Q: The target is bacterial SsrA-binding protein: MKSDVERKLVAKNKKAYFDYEILETYETGIVLTGPEVKSIKECRVQLKGSFASVAKGGRGKPKIVTENFHISPYRYAQGEAPDPLRKRDLLLKKKEIETLADLIAREGLTLIPLELYLKKGLIKVLLGVCRGKKKHDKRDTLKQRAVNREINQGLKRFTR

The starting minibinder is: PSDIIANFYEVTQWAKENDDYDPLRSFIRNYLRENGFDVDLADELLAQIIAKDFKTAQELEDLLQDFLRAHQ

Predicted starting complex, target first:
């Protein structure tokens, strides 16, 4: 069974792909509640404006947590509304956490949730190690997108 | 297993691999609350999870069902 067990995309942070140069990516787990799992399965999430940060975990160990990662509340009949923006732990290997914490501290890089998807019954977050683009870099990205559309249109004409 | 059990299992395996049980403890407290149980039972459930090596999410689910059944 090769890659036929495809991921099912739930949400994509399109603005992050426009605003940032993506240097590396990590497939991470995420610590959720039951209602949040239900909301994610209904695609009721928003990644725009989200990021991840290094926080202090138990016994002083570092951890990676989401910020501004919006999961809409699942229908609650009774009073206690959950915080849709609560911080959530991302599950990475211990060495990966240490590497990312060092990169952020030393390189001024930003961790961005790029995609939320289902893979083999598990909810995964694609975490990007990102650097912000300048106006000049964004202009080049727009030019490249226009060139790519022209190439794709040309290919369609040849494949008729 | 249900999607929450799959997440529970993933958090459990992560905690064991990294020797860091704080996320799992928090998950367990939420799980008990969501199932209508006293969250003060969390440390007892955590101890049972720590003591067992799970090879599948179904084994975790079986332990959870036995635990909830025993505590109403």
């Amino acid at each position: 069974m090769k890659s036929d067990v495809e991921r099912k995309l739930v949400a994509k942070n399109k603005k992050a792909y426009f605003d940032y140069e993506i240097l590396e990516t990590y497939e991470t787990g995420i610590v959720l509640t039951g209602p949040e799992v239900k909301s994610i399965k209904e695609c009721r999430v928003q990644l725009k404006g989200s990021f991840a940060s290094v926080a202090k975990g138990g016994r002083g160990k570092p951890k990676i947590v989401t910020e501004n990662f919006h999961i809409s509340p699942y229908r609650y009949a009774q009073g206690e509304a959950p915080d849709p923006l609560r911080k959530r732990d991302l599950l990475l290997k211990k060495k990966e956490i240490e590497t990312l914490a060092d990169l952020i501290a030393r390189e001024g890089l930003t961790l961005i949730p790029l995609e939320l998807y289902l893979k083999k019954g598990l909810i995964k977050v694609l975490l990007g190690v990102c650097r912000g683009k300048k106006k000049h870099d964004k202009r080049d990205t727009l030019k490249q997108r226009a060139v790519n559309r022209e190439i794709n249109q040309g290919l369609k004409r040849f494949t008729r | 297993p249900s999607d929450i059990i799959a997440n529970f299992y993933e958090v459990t395996q992560w905690a064991k691999e990294n020797d860091d049980y704080d996320p799992l403890r928090s998950f367990i407290r939420n799980y008990l609350r969501e199932n209508g149980f006293d969250v003060d039972l969390a440390d007892e459930l955590l101890a049972q999870i720590i003591a067992k090596d799970f090879k599948t999410a179904q084994e975790l689910e079986d332990l959870l069902q036995d635990f909830l059944r025993a505590h109403q």

A: All structures and binding effects discussed here are computed predictions, not measurements.

Q: Consider D19Y in the binder. Does it raise, lower, or preserve predicted binding?

A: It lowers it, so the start remains the working design. Loop residue D19 grazes the target's K61, and tyrosine only brushes R59 and K61. Losing a negative charge beside these basic residues may cost something, or the ring may fit poorly.

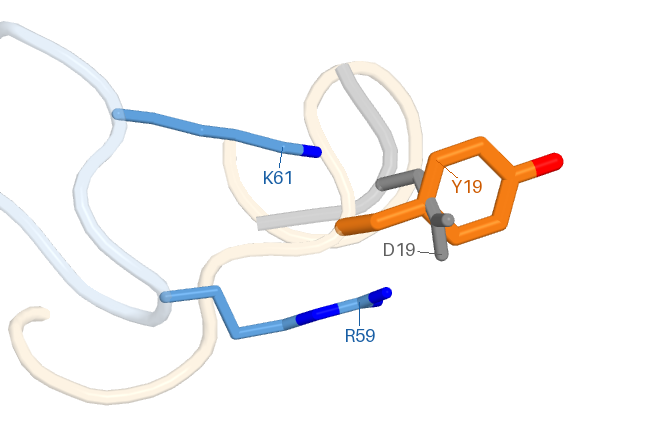
D19Y near target R59 and K61, with the old side chain gray, the new one orange and target residues blue. Each close-up shows one of several predicted models, with close polar atoms joined by dashes; the text follows the consensus of the predictions, so the two can differ.

Q: What happens to affinity when D22N and E34R are introduced together?

A: Predicted affinity falls sharply. In the binder's helix 2, D22 hydrogen-bonds to the backbone of target G58, while E34 bonds to the backbone of target G34 and rests against P35. This candidate cannot be placed reliably on the target. Removing two acids and adding arginine may suit a lysine-rich site badly, but neither edit can be blamed alone.

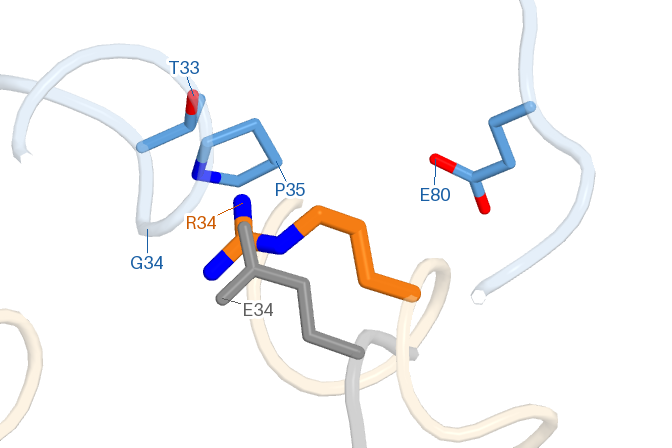
E34R with target T33, G34, P35 and E80.

Q: Is the candidate with D3A and I4V affinity-enhancing, affinity-reducing, or neutral?

A: Affinity-enhancing, as modelled, and it becomes the working design. In helix 1, A3 gives up a salt bridge to target K41 but still lies against it. V4 keeps the contact with target G34 and adds V37, which the binder's N7 now meets too. Smaller side chains may let the helix settle closer, though their separate effects are unknown.

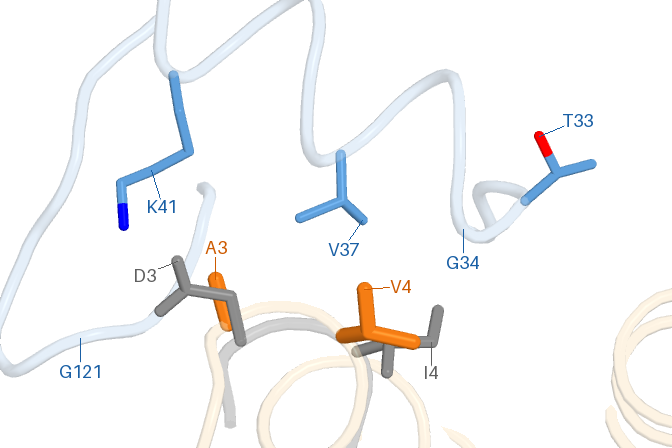
D3A and I4V with target G34, V37 and K41.

Q: Is D19Q an upgrade over the working design?

A: No, it's a predicted sideways move, and D19 stays. Its backbone hydrogen bond to target K61, present in the working design, gives way to a glancing contact. Since uncharged glutamine is tolerated, tyrosine's problem may have been shape more than charge.

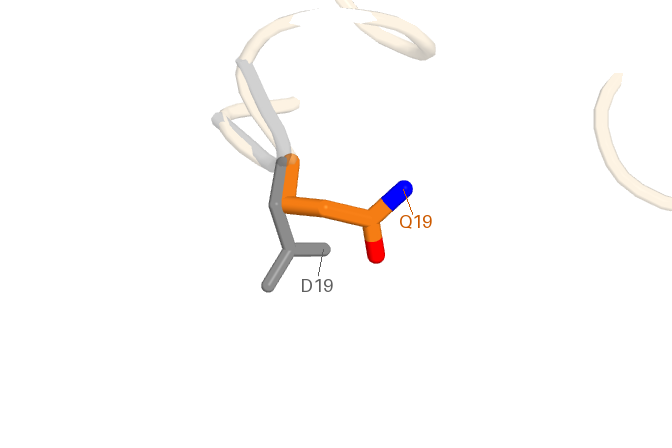
D19Q, with no target residue close enough to draw.

Q: Is A6L likely to harm binding?

A: No, it's predicted to help, and it joins the working design. On helix 1, alanine hardly reaches target G121 and L122, whereas leucine sits against G121. Glycine leaves its backbone exposed, and a longer nonpolar side chain plausibly covers that surface better.

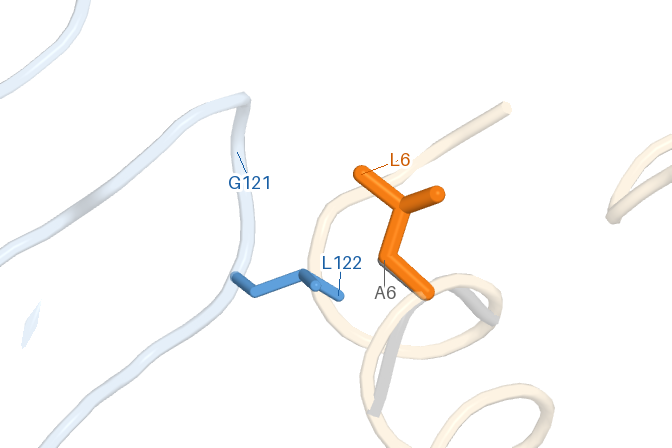
A6L with target G121 and L122.

Q: Does D53E raise, lower, or preserve binding?

A: It preserves predicted binding and is not kept. Neither acid makes a lasting target contact from this loop. Elsewhere, binder W14 loses its packing against target L92, and binder D22 its bond to target G58, without evident cost.

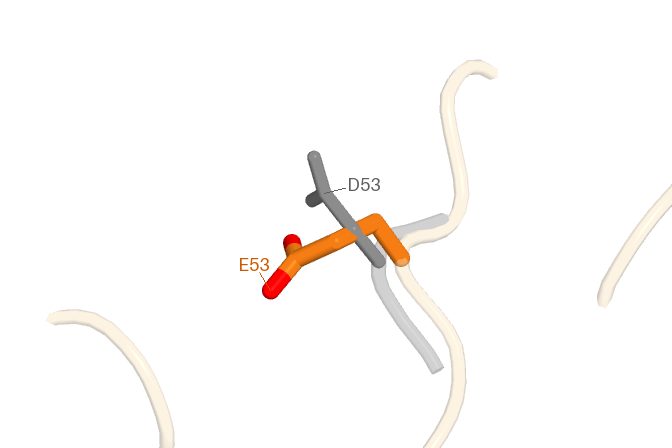
D53E, with no target residue near enough to show.

Q: What happens to affinity with E10I?

A: Computed affinity falls steeply. E10, on helix 1, lies against target L91 and forms a salt bridge with K124. With isoleucine, no dependable bound arrangement emerges. It cannot pair with lysine, and its branching near the backbone may also fit badly.

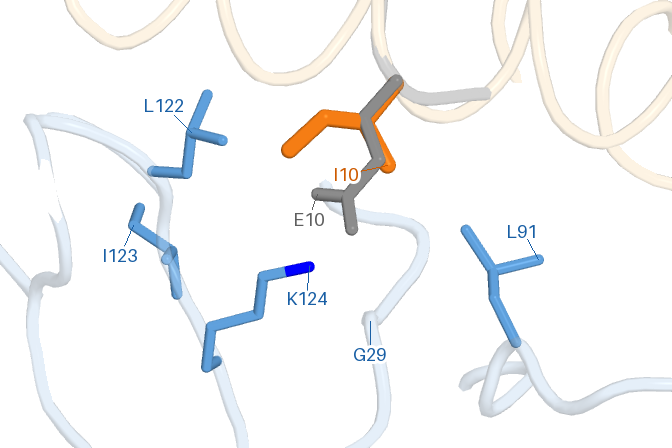
E10I with target L91, L122 and K124.

Q: How would you classify V11R: enhancing, reducing, or neutral?

A: Strongly affinity-reducing in the prediction. V11 on helix 1 nestles against target V31, and the arginine candidate has no trustworthy placement. A long, charged side chain probably cannot fit this close nonpolar contact.

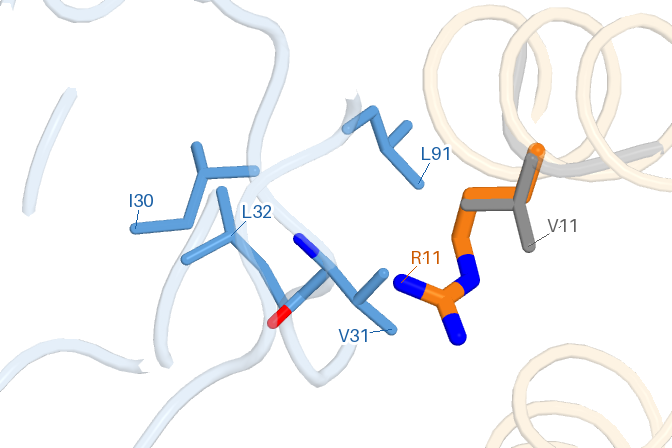
V11R laid onto the earlier design's pose, with target I30, V31, L32 and L91.

Q: Is L6A with N7H an upgrade?

A: No, it's computed to be about level, so L6 and N7 stay. Alanine again only skims target G121 and L122. Histidine keeps asparagine's hydrogen bonds to the target backbone at I30 and L32 and its packing against L32 and V37, and adds V31. Binder E10 gains target L122 and binder F27 gains target T33, while binder V11 loses V31. Histidine may offset the loss of leucine, but it is not tested alone.

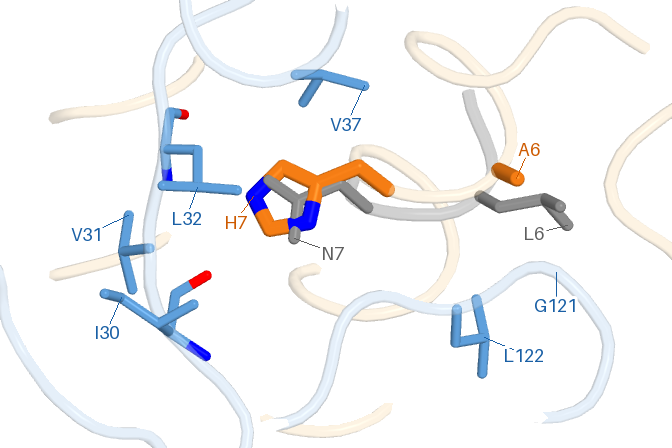
L6A and N7H with target I30, V31, L32, V37, G121 and L122.

Q: Is E10L likely to be harmful?

A: Yes, it's expected to weaken binding. The salt bridge disappears, and leucine makes only faint contact with target L91, K124 and their neighbors. Binder L6 gains packing against target L122, but nonpolar contact apparently cannot replace the charge pair.

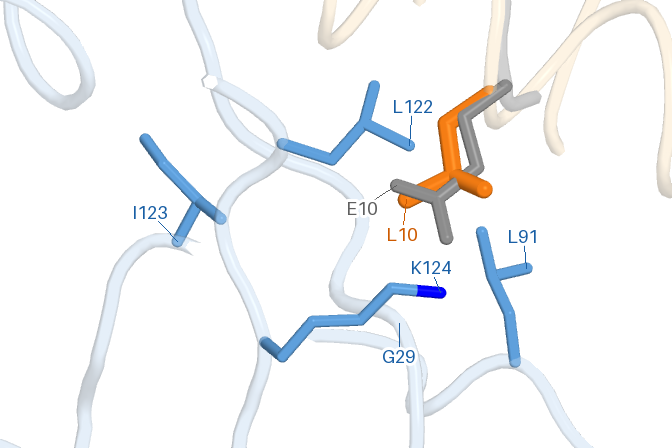
E10L with target G29, L91, L122, I123 and K124.

Q: Consider E34L. Does binding rise, fall, or hold?

A: Predicted binding falls. Leucine still leans on target P35, but its side chain cannot hydrogen-bond to the backbone of G34. This spot seems to prefer a polar, perhaps acidic, group.

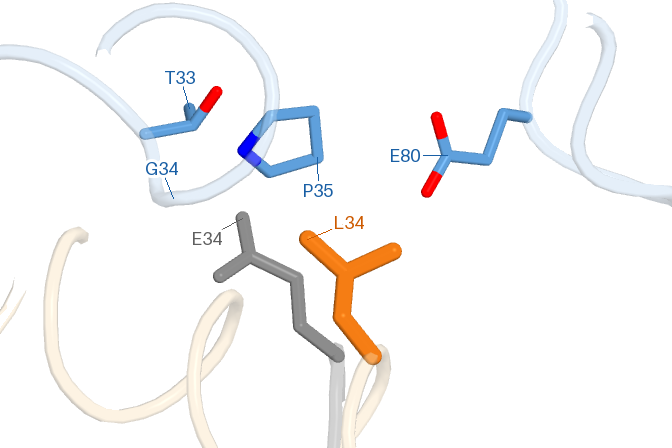
E34L with target T33, G34, P35 and E80.

Q: What happens to affinity with E34D?

A: Modelled affinity holds steady, and E34 stays. The shorter acid keeps target P35 but also loses the bond to G34, and binder W14 loses its packing against target L92. Set beside leucine, this suggests that negative charge matters more here than that particular bond.

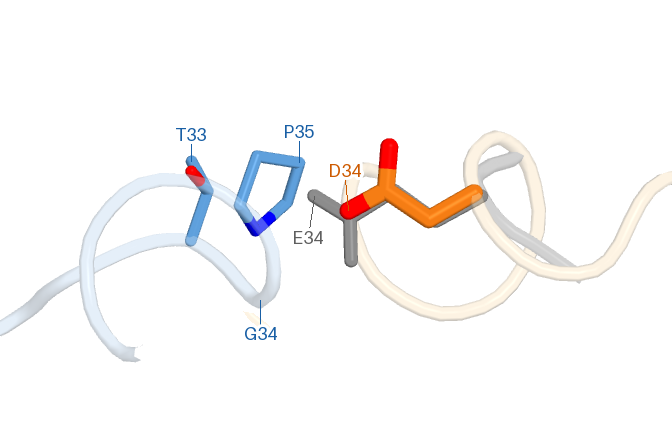
E34D with target T33, G34 and P35.

Q: Is F27T enhancing, reducing, or neutral?

A: It's predicted to enhance affinity and enters the working design. On helix 2, phenylalanine presses against target L32, while threonine just grazes V31. The contacts don't explain the gain, though the ring may have crowded the interface.

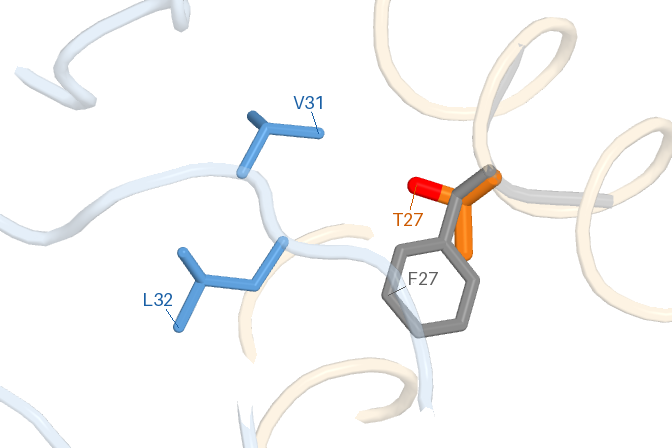
F27T with target V31 and L32.

Q: Is N30D an upgrade over that?

A: No, predicted binding is much the same, so N30 remains. This helix 2 asparagine rests on target T33, which aspartate scarcely meets. That contact seems to contribute little, or the added charge makes up for it.

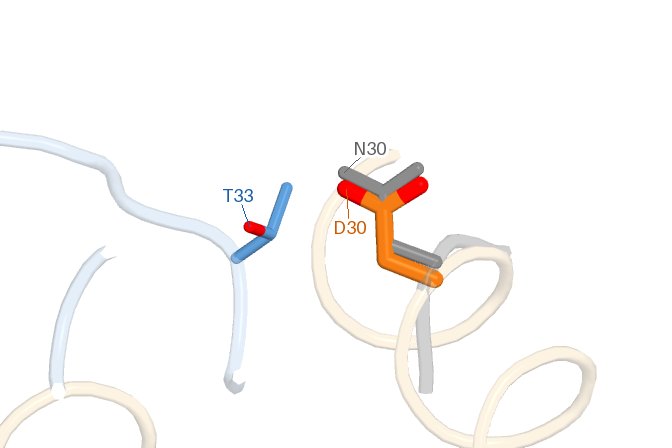
N30D with target T33.

Q: Are V11L and E34T together likely to harm binding?

A: Yes, the predicted harm is large. L11 keeps target V31 and adds L91, but T34 has no stable contact, giving up target G34 and P35. Binder N7 loses its hydrogen bond to target L32, and binder W14 its packing against target L92. Leucine may wedge helix 1 away while threonine removes a useful acid, but their shares cannot be separated.

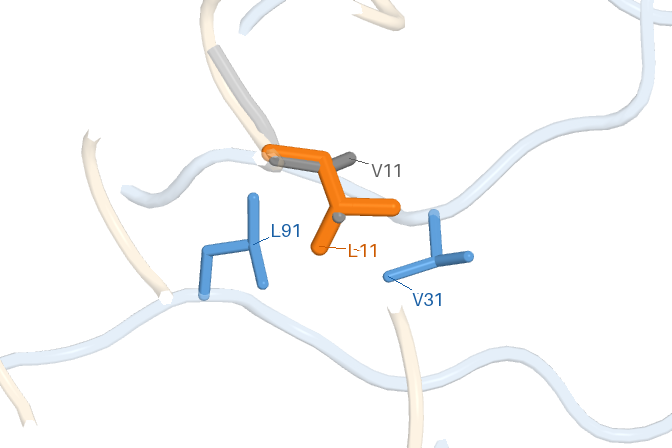
V11L with target V31 and L91.

Q: Does E10N raise, lower, or preserve binding?

A: It greatly lowers computed binding. Glutamate here meets target L91 and L122 and pairs with K124, while asparagine retains only L122. Binder N7 also loses its bond to target L32, and binder V11 its contact with target V31. Alongside isoleucine and leucine, this suggests that the position needs glutamate's charge and perhaps its reach.

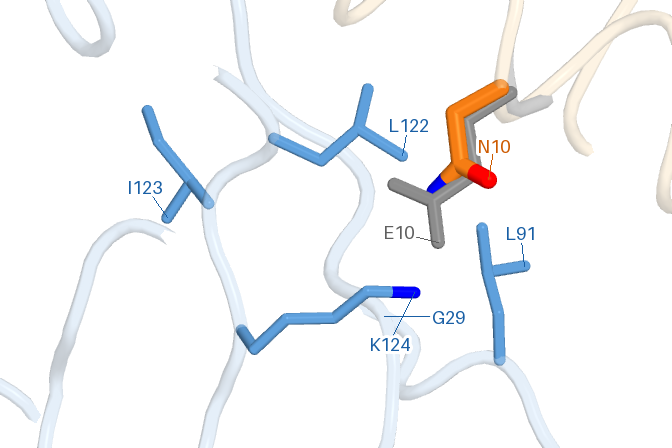
E10N with target L91, L122 and K124.

Q: What happens to affinity when D22E is introduced?

A: Predicted affinity holds steady, and D22 stays. Both acids hydrogen-bond to the backbone of target G58, so this contact seems to tolerate the extra length.

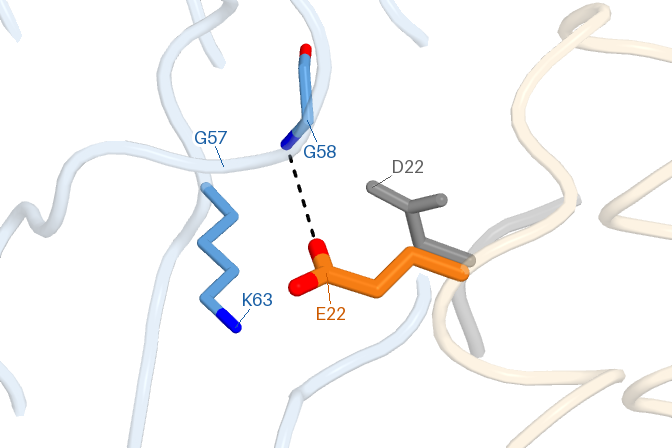
D22E with target G57, G58 and K63.

Q: How would you classify L6F?

A: Neutral for modelled affinity, so leucine is retained. Phenylalanine keeps target G121 and adds L122, while binder N30 loses its packing against target T33. Leucine may already cover the useful surface.

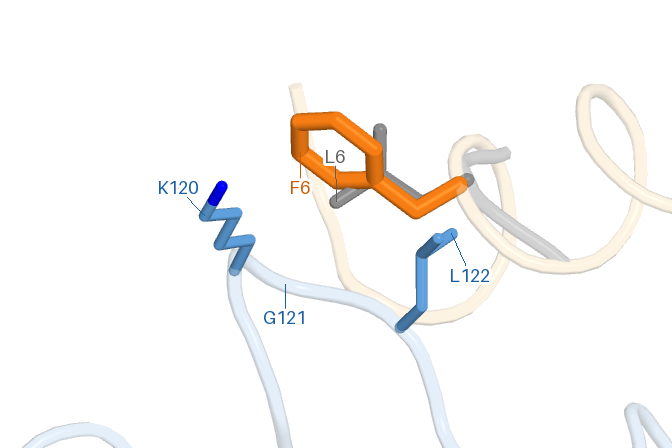
L6F with target K120, G121 and L122.

Q: Is A3L an upgrade?

A: No, it's a sideways move in the prediction, and A3 stays. Leucine keeps target K41 and also reaches L118 and G121, but the added contact brings no clear benefit.

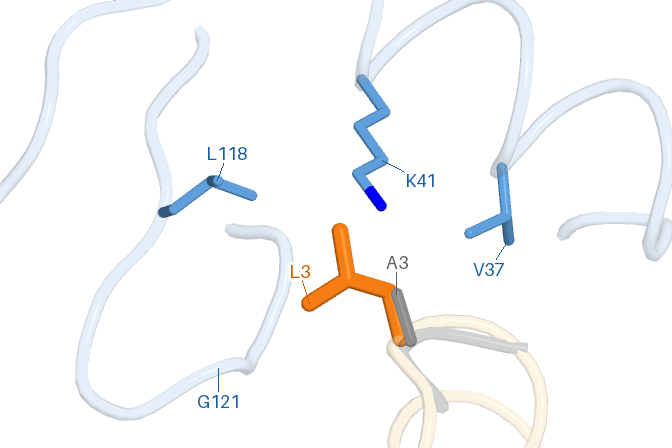
A3L with target V37, K41, L118 and G121.

Q: Which design ranks best overall?

A: The one carrying D3A, I4V, A6L and F27T, which has a confidently modelled interface and is predicted to bind far better than the start: PSAVILNFYEVTQWAKENDDYDPLRSTIRNYLRENGFDVDLADELLAQIIAKDFKTAQELEDLLQDFLRAHQ

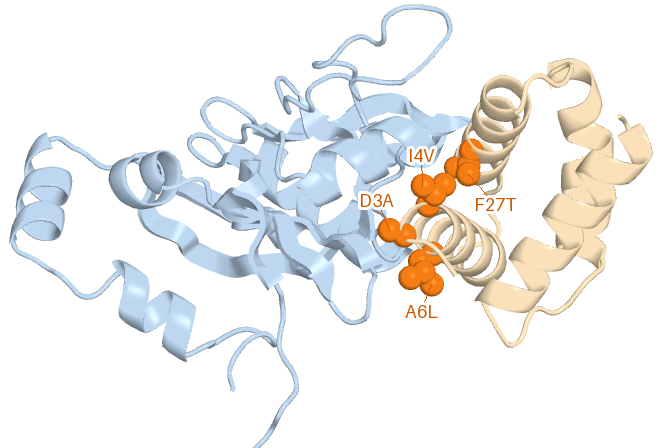
The final complex, with the target pale blue, the binder pale orange and side chains that differ from the start as orange spheres.

Q: What does this target want from a binder?

A: On helix 1, the predictions most clearly favor glutamate at position 10, paired with target K124, and a compact nonpolar valine at 11 against target V31. Position 7 supplies hydrogen bonds to the target backbone at I30 and L32, through asparagine or possibly histidine. Position 6 prefers leucine or phenylalanine against target G121, and alanine and valine work together at 3 and 4. Binder W14 meets target L91 and L92, and binder N18 meets target K94, though neither is varied.

On helix 2, the predictions favor an acid at 34 near target P35, accept either acid at 22 by target G58, and prefer threonine to phenylalanine at 27. They argue against removing the charge at 10 or 34, placing arginine at 11 or tyrosine at 19, and assuming that more contact always improves predicted binding.